# Side-chain chemistry at the interface with a sigma-70 region 2 protein

A surface that mixes hydrophobic patches with clustered arginines poses a chemical problem: a binder must cover the nonpolar regions while accommodating the charges beside them. The target here, an RNA polymerase sigma-70 region 2 domain-containing protein from Planctomycetia, offered such a surface to a three-helix minibinder of 65 residues. All structures and outcomes below were predicted computationally, and none was verified by measurement.

Target sequence: MDPDPLPADRRALFAECLHAHRGRLFAYVHALVRNLADADDVFQLTALALWRRFDTYDPTRSFLNWALGVARLEAATWLRTRARDRLRFSDDLTELLIEAFAAPTDREASDRRDALPRCVAKLPGGDRELLHECYQTGTDVAAVAARLGRSPSSVHNSLRRIRRVLFECIERTVARGARGTT

Starting binder sequence: MTLFEYLEDVRDKFFSLYLNTGSTEDADYYFSNFMKTERRLKAIRDAGAENDEEAQIAVIAELRR

Computed backbone of the complex, before any changes:
């Protein structure tokens, strides 16, 4: 039985498209609304809005670009109605942030990602371990600092140095790959 | 929470998402946004603008790519 206005073949297509892009759509929403529970709520509203509009979706268009447009509207509504108590950004700044995080992945993103493990391997072992400990899910830098017998300020300074080293290494690696391995 | 602090939170969030995903396509998106946000933070810090929201907005607008 088909319980909604979409035919069964369009429902299956929608489910496949949403599943293929769920991670990127959720991450976009989560970055804007900050906490996981609110991000889940806004994402569910986004998915519902996409479902309701899918019968008018032109399949010659990018599903991801269309879906990001809908997610942008839902996140903007949430930011205007709920975030005024928690985030104090102007409407213009809110729109700027929404667009900044919706930007397409650039051509070199895969090359930069592939360079990271090699650049991390060049770090001294202590720096490498600090990087991984500080970026685990739910990590509090103060807790890492306490475990290492360091001040939080000292750990933040180390991370800033490590990120600078990694950023420069990644950019050099990608530049060399673009011109061929030399 | 300041705009600079918000960007620091976003940077860390994208890197954490990258580390915790099994999806290659999602990893590219997460890592790309980690790098873009780190560039924005670096530009703000290099300009000494950590407490200057208007300068921070200008950096974000300039580095939207």
């Amino acid at each position: 039985m088909d319980p909604d206005p979409l035919p069964a073949d369009r429902r299956a297509l929608f489910a496949e498209c949403l599943h293929a892009h769920r991670g990127r759509l959720f991450a976009y929403v989560h970055a804007l609304v900050r906490n996981l529970a609110d991000a889940d709520d806004v994402f569910q509203l986004t998915a519902l809005a996409l479902w309701r509009r899918f019968d008018t979706y032109d399949p010659t268009r990018s599903f991801l670009n269309w879906a990001l447009g809908v997610a942008r509207l839902e996140a903007a509504t949430w930011l205007r109605t709920r975030a005024r108590d928690r985030l104090r950004f102007s409407d213009d700044l809110t729109e700027l942030l929404i667009e900044a995080f919706a930007a397409p992945t650039d051509r070199e993103a895969s090359d930069r990602r592939d360079a990271l493990p090699r650049c991390v391997a060049k770090l001294p072992g202590g720096d490498r371990e600090l990087l991984h400990e500080c970026y685990q899910t739910g990590t509090d830098v103060a807790a890492v600092a306490a475990r290492l017998g360091r001040s939080p300020s000292s750990v933040h300074n180390s991370l800033r140095r490590i990120r600078r080293v990694l950023f420069e290494c990644i950019e050099r690696t990608v530049a060399r790959g673009a011109r061929g391995t030399t | 929470m300041t705009l600079f602090e918000y960007l620091e939170d976003v940077r860390d969030k994208f890197f954490s998402l990258y580390l915790n995903t099994g999806s290659t396509e999602d990893a590219d998106y997460y890592f790309s946004n980690f790098m873009k946000t780190e560039r924005r933070l670096k530009a703000i810090r290099d300009a000494g603008a950590e407490n200057d929201e208007e300068a921070q907005i200008a950096v974000i607008a300039e580095l939207r790519r």

Each design was made by substituting binder residues in the current lead, initially the starting sequence, and was compared with that lead. Residues belong to the binder unless assigned to the target.

## Contacts along the three helices

The first design combined Asp9Glu, Ser23Asp, Thr24Val and Ile57Lys. Asp9 and Ser23 had no stable partners, Thr24 grazed target Arg113, and Ile57 rested on target Leu93. The design was expected to be a weaker binder, and its placement on the target was uncertain. Putting a charge against leucine may have been costly, although no substitution was tested alone.

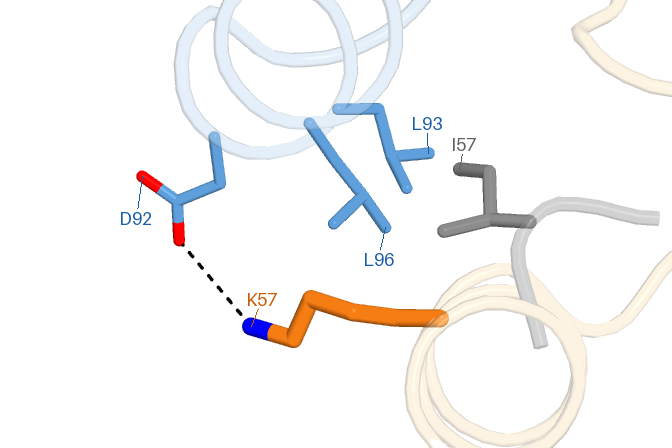
Ile57Lys near target Asp92, Leu93 and Leu96, with the old side chain in gray, the new one in orange and target residues in blue. Dashes in these pictures mark polar contacts in a single prediction; some don't hold up in repeat predictions, and the text doesn't count them.

Met1Lys, Tyr6Asn, Ser16Leu and Asp28Phe came next. Met1 and Ser16 made only glancing contacts, whereas Tyr6 lay against target Leu87, Phe89 and Leu97, and Asp28 formed a salt bridge with target Arg113. Weaker binding was predicted, with no reliable arrangement of the complex. Losing the aromatic ring or the ion pair could each have contributed.

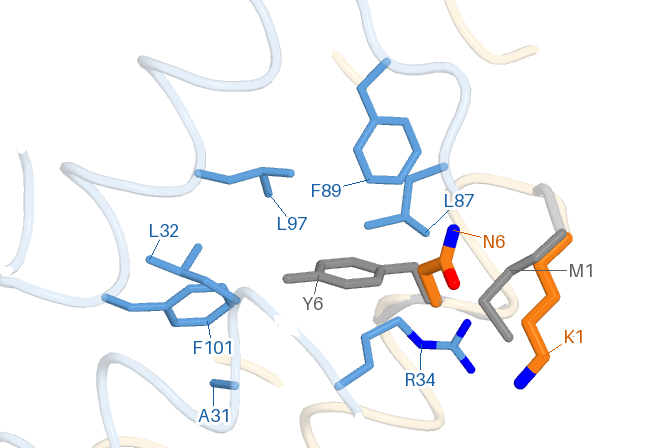
Tyr6Asn and Met1Lys, laid onto the earlier design's pose, near target Arg34, Leu87, Phe89 and Leu97.

Tyr29Trp altered a second-helix residue that touched target Arg24 and Ala27 and hydrogen-bonded to the backbone of target Phe101. This design was expected to bind more weakly and could not be positioned with confidence. Tryptophan is bulkier and lacks the phenolic hydroxyl, so it may have fitted neither the space nor the hydrogen bond.

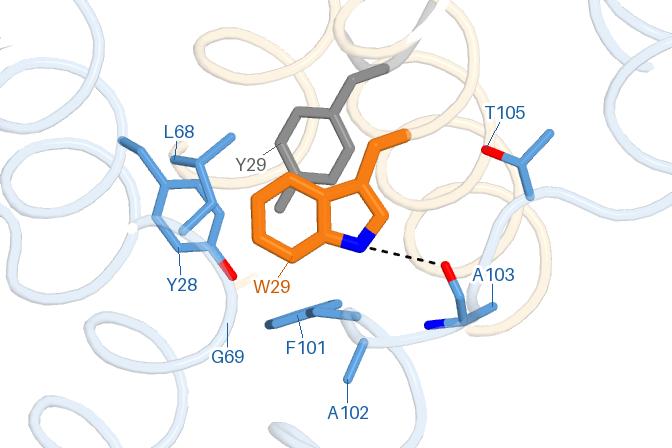
Tyr29Trp near target Tyr28, Phe101, Ala103 and Thr105.

In the first helix, Asp12Trp replaced a carboxylate that lay against target Tyr135 and hydrogen-bonded to it. The prediction was a weaker binder with no well-defined orientation. A large indole was probably a poor replacement for a compact hydrogen-bond acceptor.

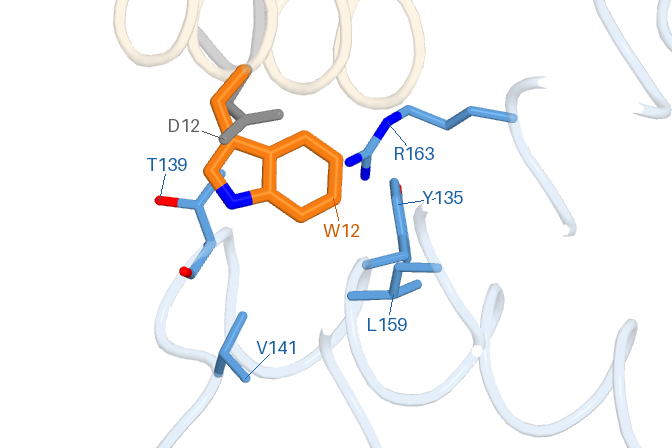
Asp12Trp near target Tyr135, Leu159 and Arg163.

Tyr6Arg, Val10Leu, Lys36Leu and Ala61Arg were introduced together. Tyr6 occupied the patch around target Phe89, Val10 met target Phe101, Lys36 brushed target Ala103 and Pro104, and Ala61 touched target Leu96. The combination was expected to be a weaker binder, and its contacts could not be established. Both arginines brought charge to hydrophobic surfaces, a plausible but unisolated cause.

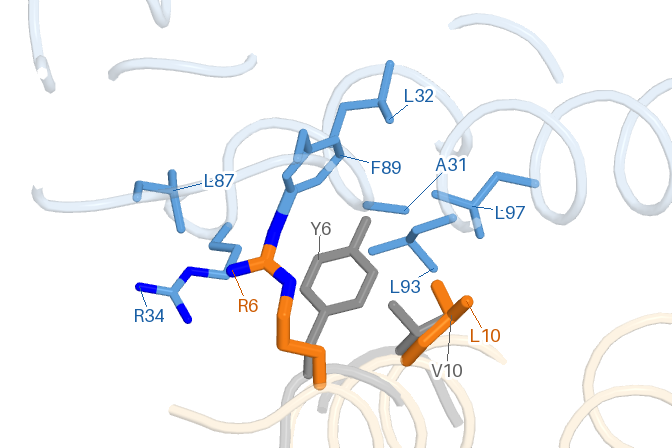
Tyr6Arg and Val10Leu near target Ala31, Leu87, Phe89 and Leu97.

Arg40Tyr changed a second-helix residue that only skimmed target Ala100. Predicted binding was essentially unchanged, and the substitution was not kept. Tyrosine made the same marginal contact, suggesting that this position contributed little, although new contacts appeared elsewhere, including a hydrogen bond from Lys36 to the backbone of target Ala100.

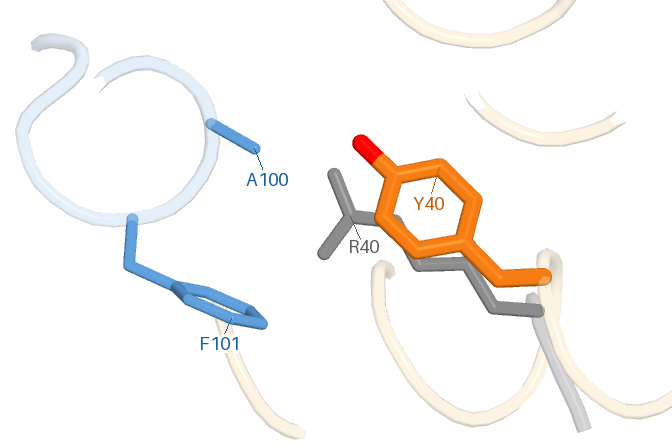
Arg40Tyr beside target Ala100 and Phe101.

## Aromatic residues of the first helix

Phe15His exchanged the ring that sat against target Leu116 and Tyr135. A weaker binder was expected, and no dependable model of the complex emerged. The smaller, more polar imidazole probably suited this hydrophobic site less well than a phenyl ring.

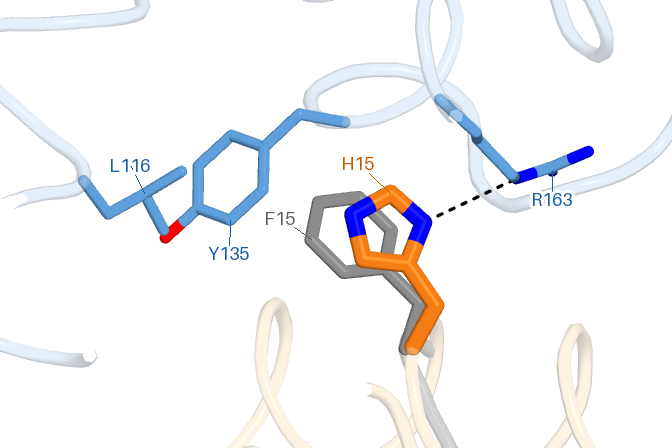
Phe15His near target Leu116, Tyr135 and Arg163.

The same position changed in a design carrying Phe15Tyr, Glu25Met, Asp28Lys and Arg40Glu. Glu25 and Arg40 were peripheral, while Asp28 paired with target Arg113. This design was expected to be a much weaker binder, with its placement unresolved. Tyrosine may have buried a hydroxyl near target Leu116, and lysine may have been repelled by target Arg113, but these effects could not be separated.

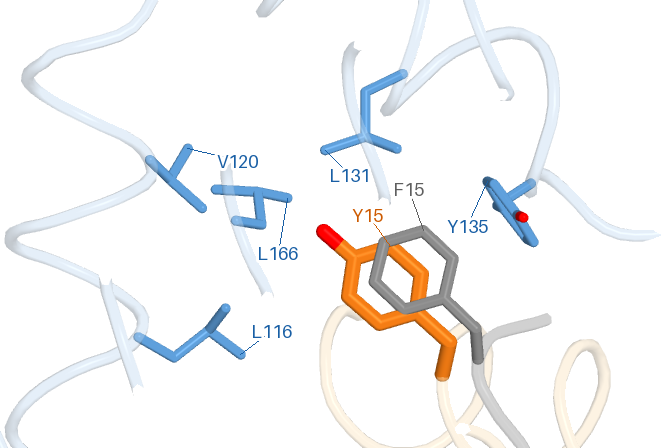
Phe15Tyr near target Leu116, Leu131, Tyr135 and Leu166.

Tyr6Val, made alone, shortened the side chain that spanned target Leu87, Phe89 and Leu97. Binding was predicted to weaken, and the model settled on no trustworthy orientation. Since valine is nonpolar, hydrophobicity alone appeared insufficient here; the reach and flat face of the ring probably mattered.

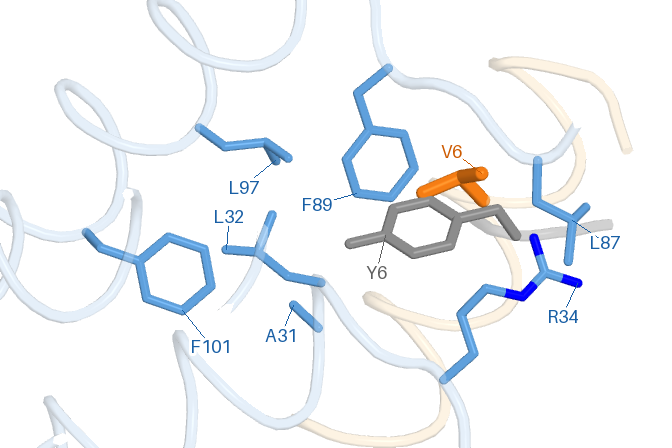
Tyr6Val near target Leu87, Phe89 and Leu97.

## The first helix and the target's basic residues

Arg11Ser replaced an arginine that pressed against target Arg163, bringing two positive charges together. The design was expected to be a much stronger binder and became the current lead. Ser11 hydrogen-bonded to target Arg163, as did the backbone of Glu8, whose side chain gained a salt bridge with target Arg160. Some packing by Asp28 and Ile60 was lost. Removing the repulsion and bulk probably let the helix settle against this basic region.

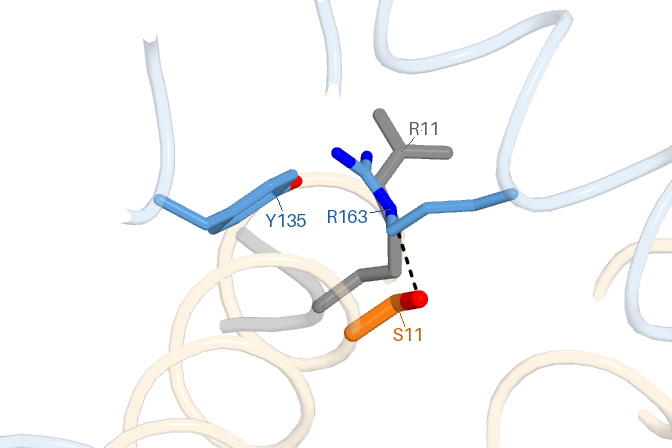
Arg11Ser beside target Tyr135 and Arg163.

In the new lead, Lys13 touched target His30 and Ala31 and hydrogen-bonded to the backbone of target Val33 and Arg34. Substituting it, as Lys13Tyr, gave a design expected to be a stronger binder, which took over as the current lead. Tyrosine gave up those backbone bonds but lay across target Ala27, His30, Ala31 and Arg34, with a hydrogen bond to the histidine. A broad, neutral ring seemingly suited this partly basic surface better than a flexible cation.

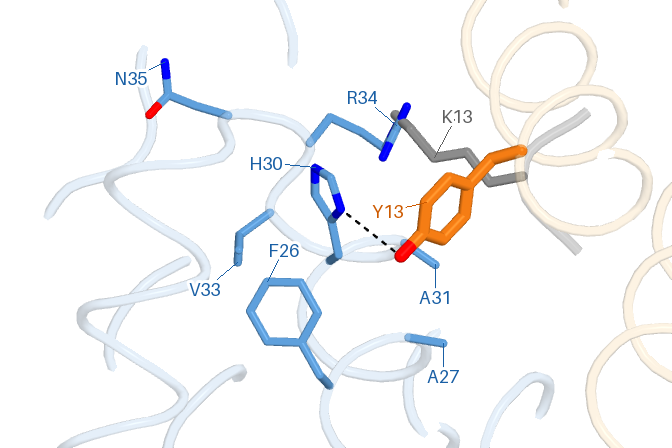
Lys13Tyr near target Ala27, His30, Ala31 and Arg34.

Tyr18Leu altered a residue packed against target Arg113 and Leu116. The design was expected to bind about as well as the current lead and was not adopted. Leucine kept only the contact with target Leu116, while binder Ala27 now met target Arg113. That compensation may explain why the ring was dispensable.

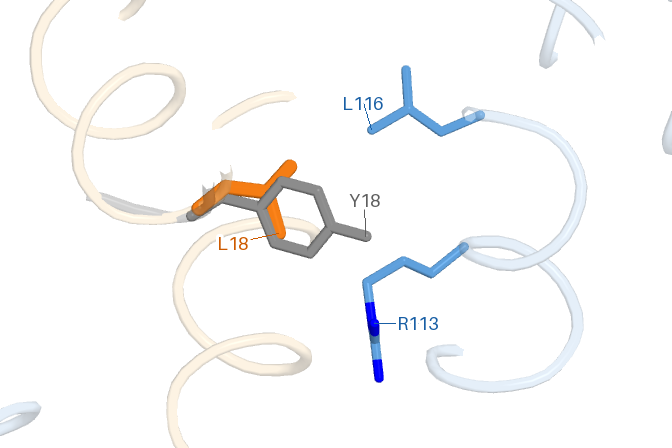
Tyr18Leu beside target Arg113 and Leu116.

## The second helix and its neighbours

Phe14Ser, Asp28Val, Phe34Met and Ile60Leu were then combined. Phe14 had rested on target Ala31 and Phe101, Asp28 had paired with target Arg113, Phe34 had lain against target Arg163, and Ile60 had no persistent partner. The result was expected to be a weaker binder. Val28 packed against target Arg113 and Leu60 reached target Leu96, but Ser14 scarcely met the target and Met34 made no lasting contact. The loss of both phenyl rings may have outweighed the gains.

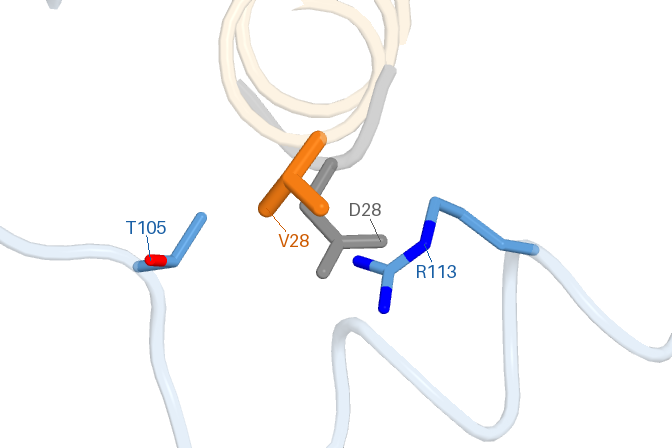
Asp28Val beside target Thr105 and Arg113.

Another design carried Asp28Ile, Asn33Met, Glu50Thr and Ala61Leu. Asp28 held its salt bridge to target Arg113, Asn33 touched target Phe101, Glu50 lay in a loop without target contacts, and Ala61 grazed target Leu96. A stronger binder was expected, and all four substitutions passed into the current lead.

Ile28 packed against target Thr105 and Arg113, Met33 stayed on target Phe101, and neither Thr50 nor Leu61 engaged the target consistently. Elsewhere, Gln56 gained contacts with target Arg88 and Phe89, and Glu8 switched its salt bridge from target Arg160 to Arg163. Better nonpolar packing at positions 28 and 33 was a plausible explanation, but no single substitution could be credited.

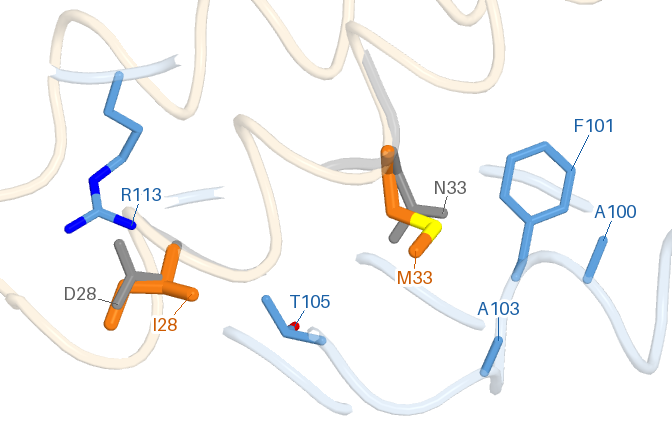
Asp28Ile and Asn33Met near target Phe101, Thr105 and Arg113.

Tyr6Arg, Tyr18Leu, Ile28Asp and Gln56Glu were applied to that lead. Tyr6 hydrogen-bonded to the backbone of target Ala31 and touched target Arg34 and Phe89, while Tyr18 and Ile28 both met target Arg113. Gln56 lay against target Phe89 and Leu93 and bonded to the backbone of target Arg88 and Ser90. This design was expected to be a much weaker binder and was discarded.

Asp28 recovered its salt bridge, and Leu18 again lost target Arg113. Glu56 kept target Ser90 and Leu93 but lost Arg88 and Phe89. Arg6 packed against target Arg34, whose salt bridge with binder Asp9 disappeared. Crowding these positive charges may have been harmful, consistent with the other Tyr6 replacements, although the cause was not isolated.

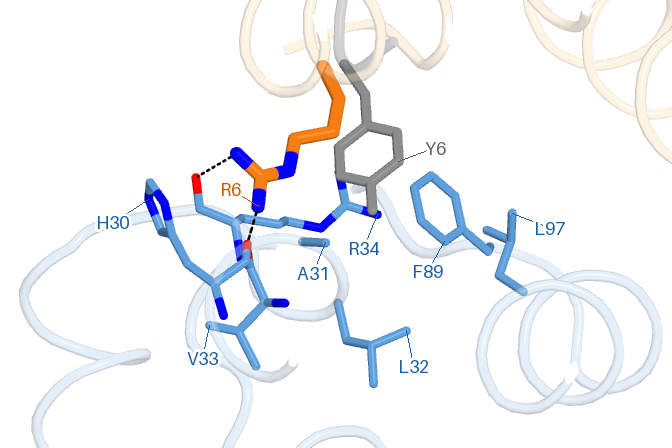
Tyr6Arg near target Ala31, Val33, Arg34 and Phe89.

## The assembled interface

The best design carried Arg11Ser, Lys13Tyr, Asp28Ile, Asn33Met, Glu50Thr and Ala61Leu. It was expected to be a much stronger binder than the starting design, and its interface was modelled with confidence.

Final binder sequence: MTLFEYLEDVSDYFFSLYLNTGSTEDAIYYFSMFMKTERRLKAIRDAGATNDEEAQIAVILELRR

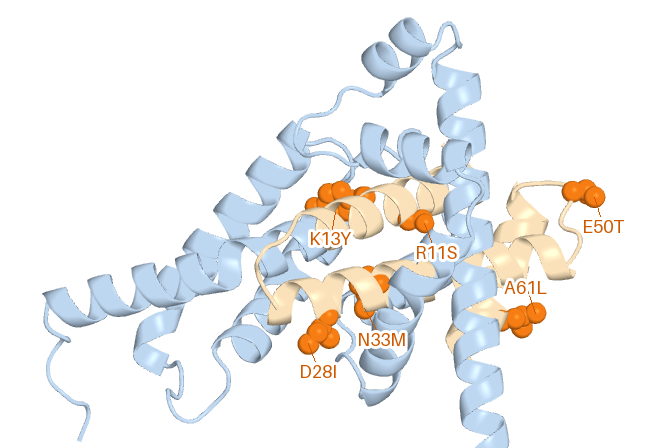
The whole final complex, with the target in pale blue, the binder in pale orange and side chains that differ from the start as orange spheres.

The predictions favored a small, neutral hydrogen-bonding residue at position 11, facing target Arg163, with Glu8, Asp12 and Glu38 supplying negative charge around that arginine. They also favored tyrosine at position 13, against target His30. Single substitutions supported retaining Tyr6 near target Phe89, Asp12 and Phe15 against target Tyr135, and Tyr29 beside the backbone of target Phe101.

With less direct evidence, the models favored nonpolar side chains at positions 28 and 33, phenyl rings at 14 and 34, and glutamine at 56. Phe31 and Met35 covered target Ile170, and the third helix covered target Leu93 and Leu96, though these contacts were not probed individually. Position 18 tolerated leucine, and position 40 tyrosine, when changed alone. The features to avoid, on these predictions, were positive charge against target Arg163, tryptophan at positions 12 and 29, a small side chain at 6, and a polar ring at 15.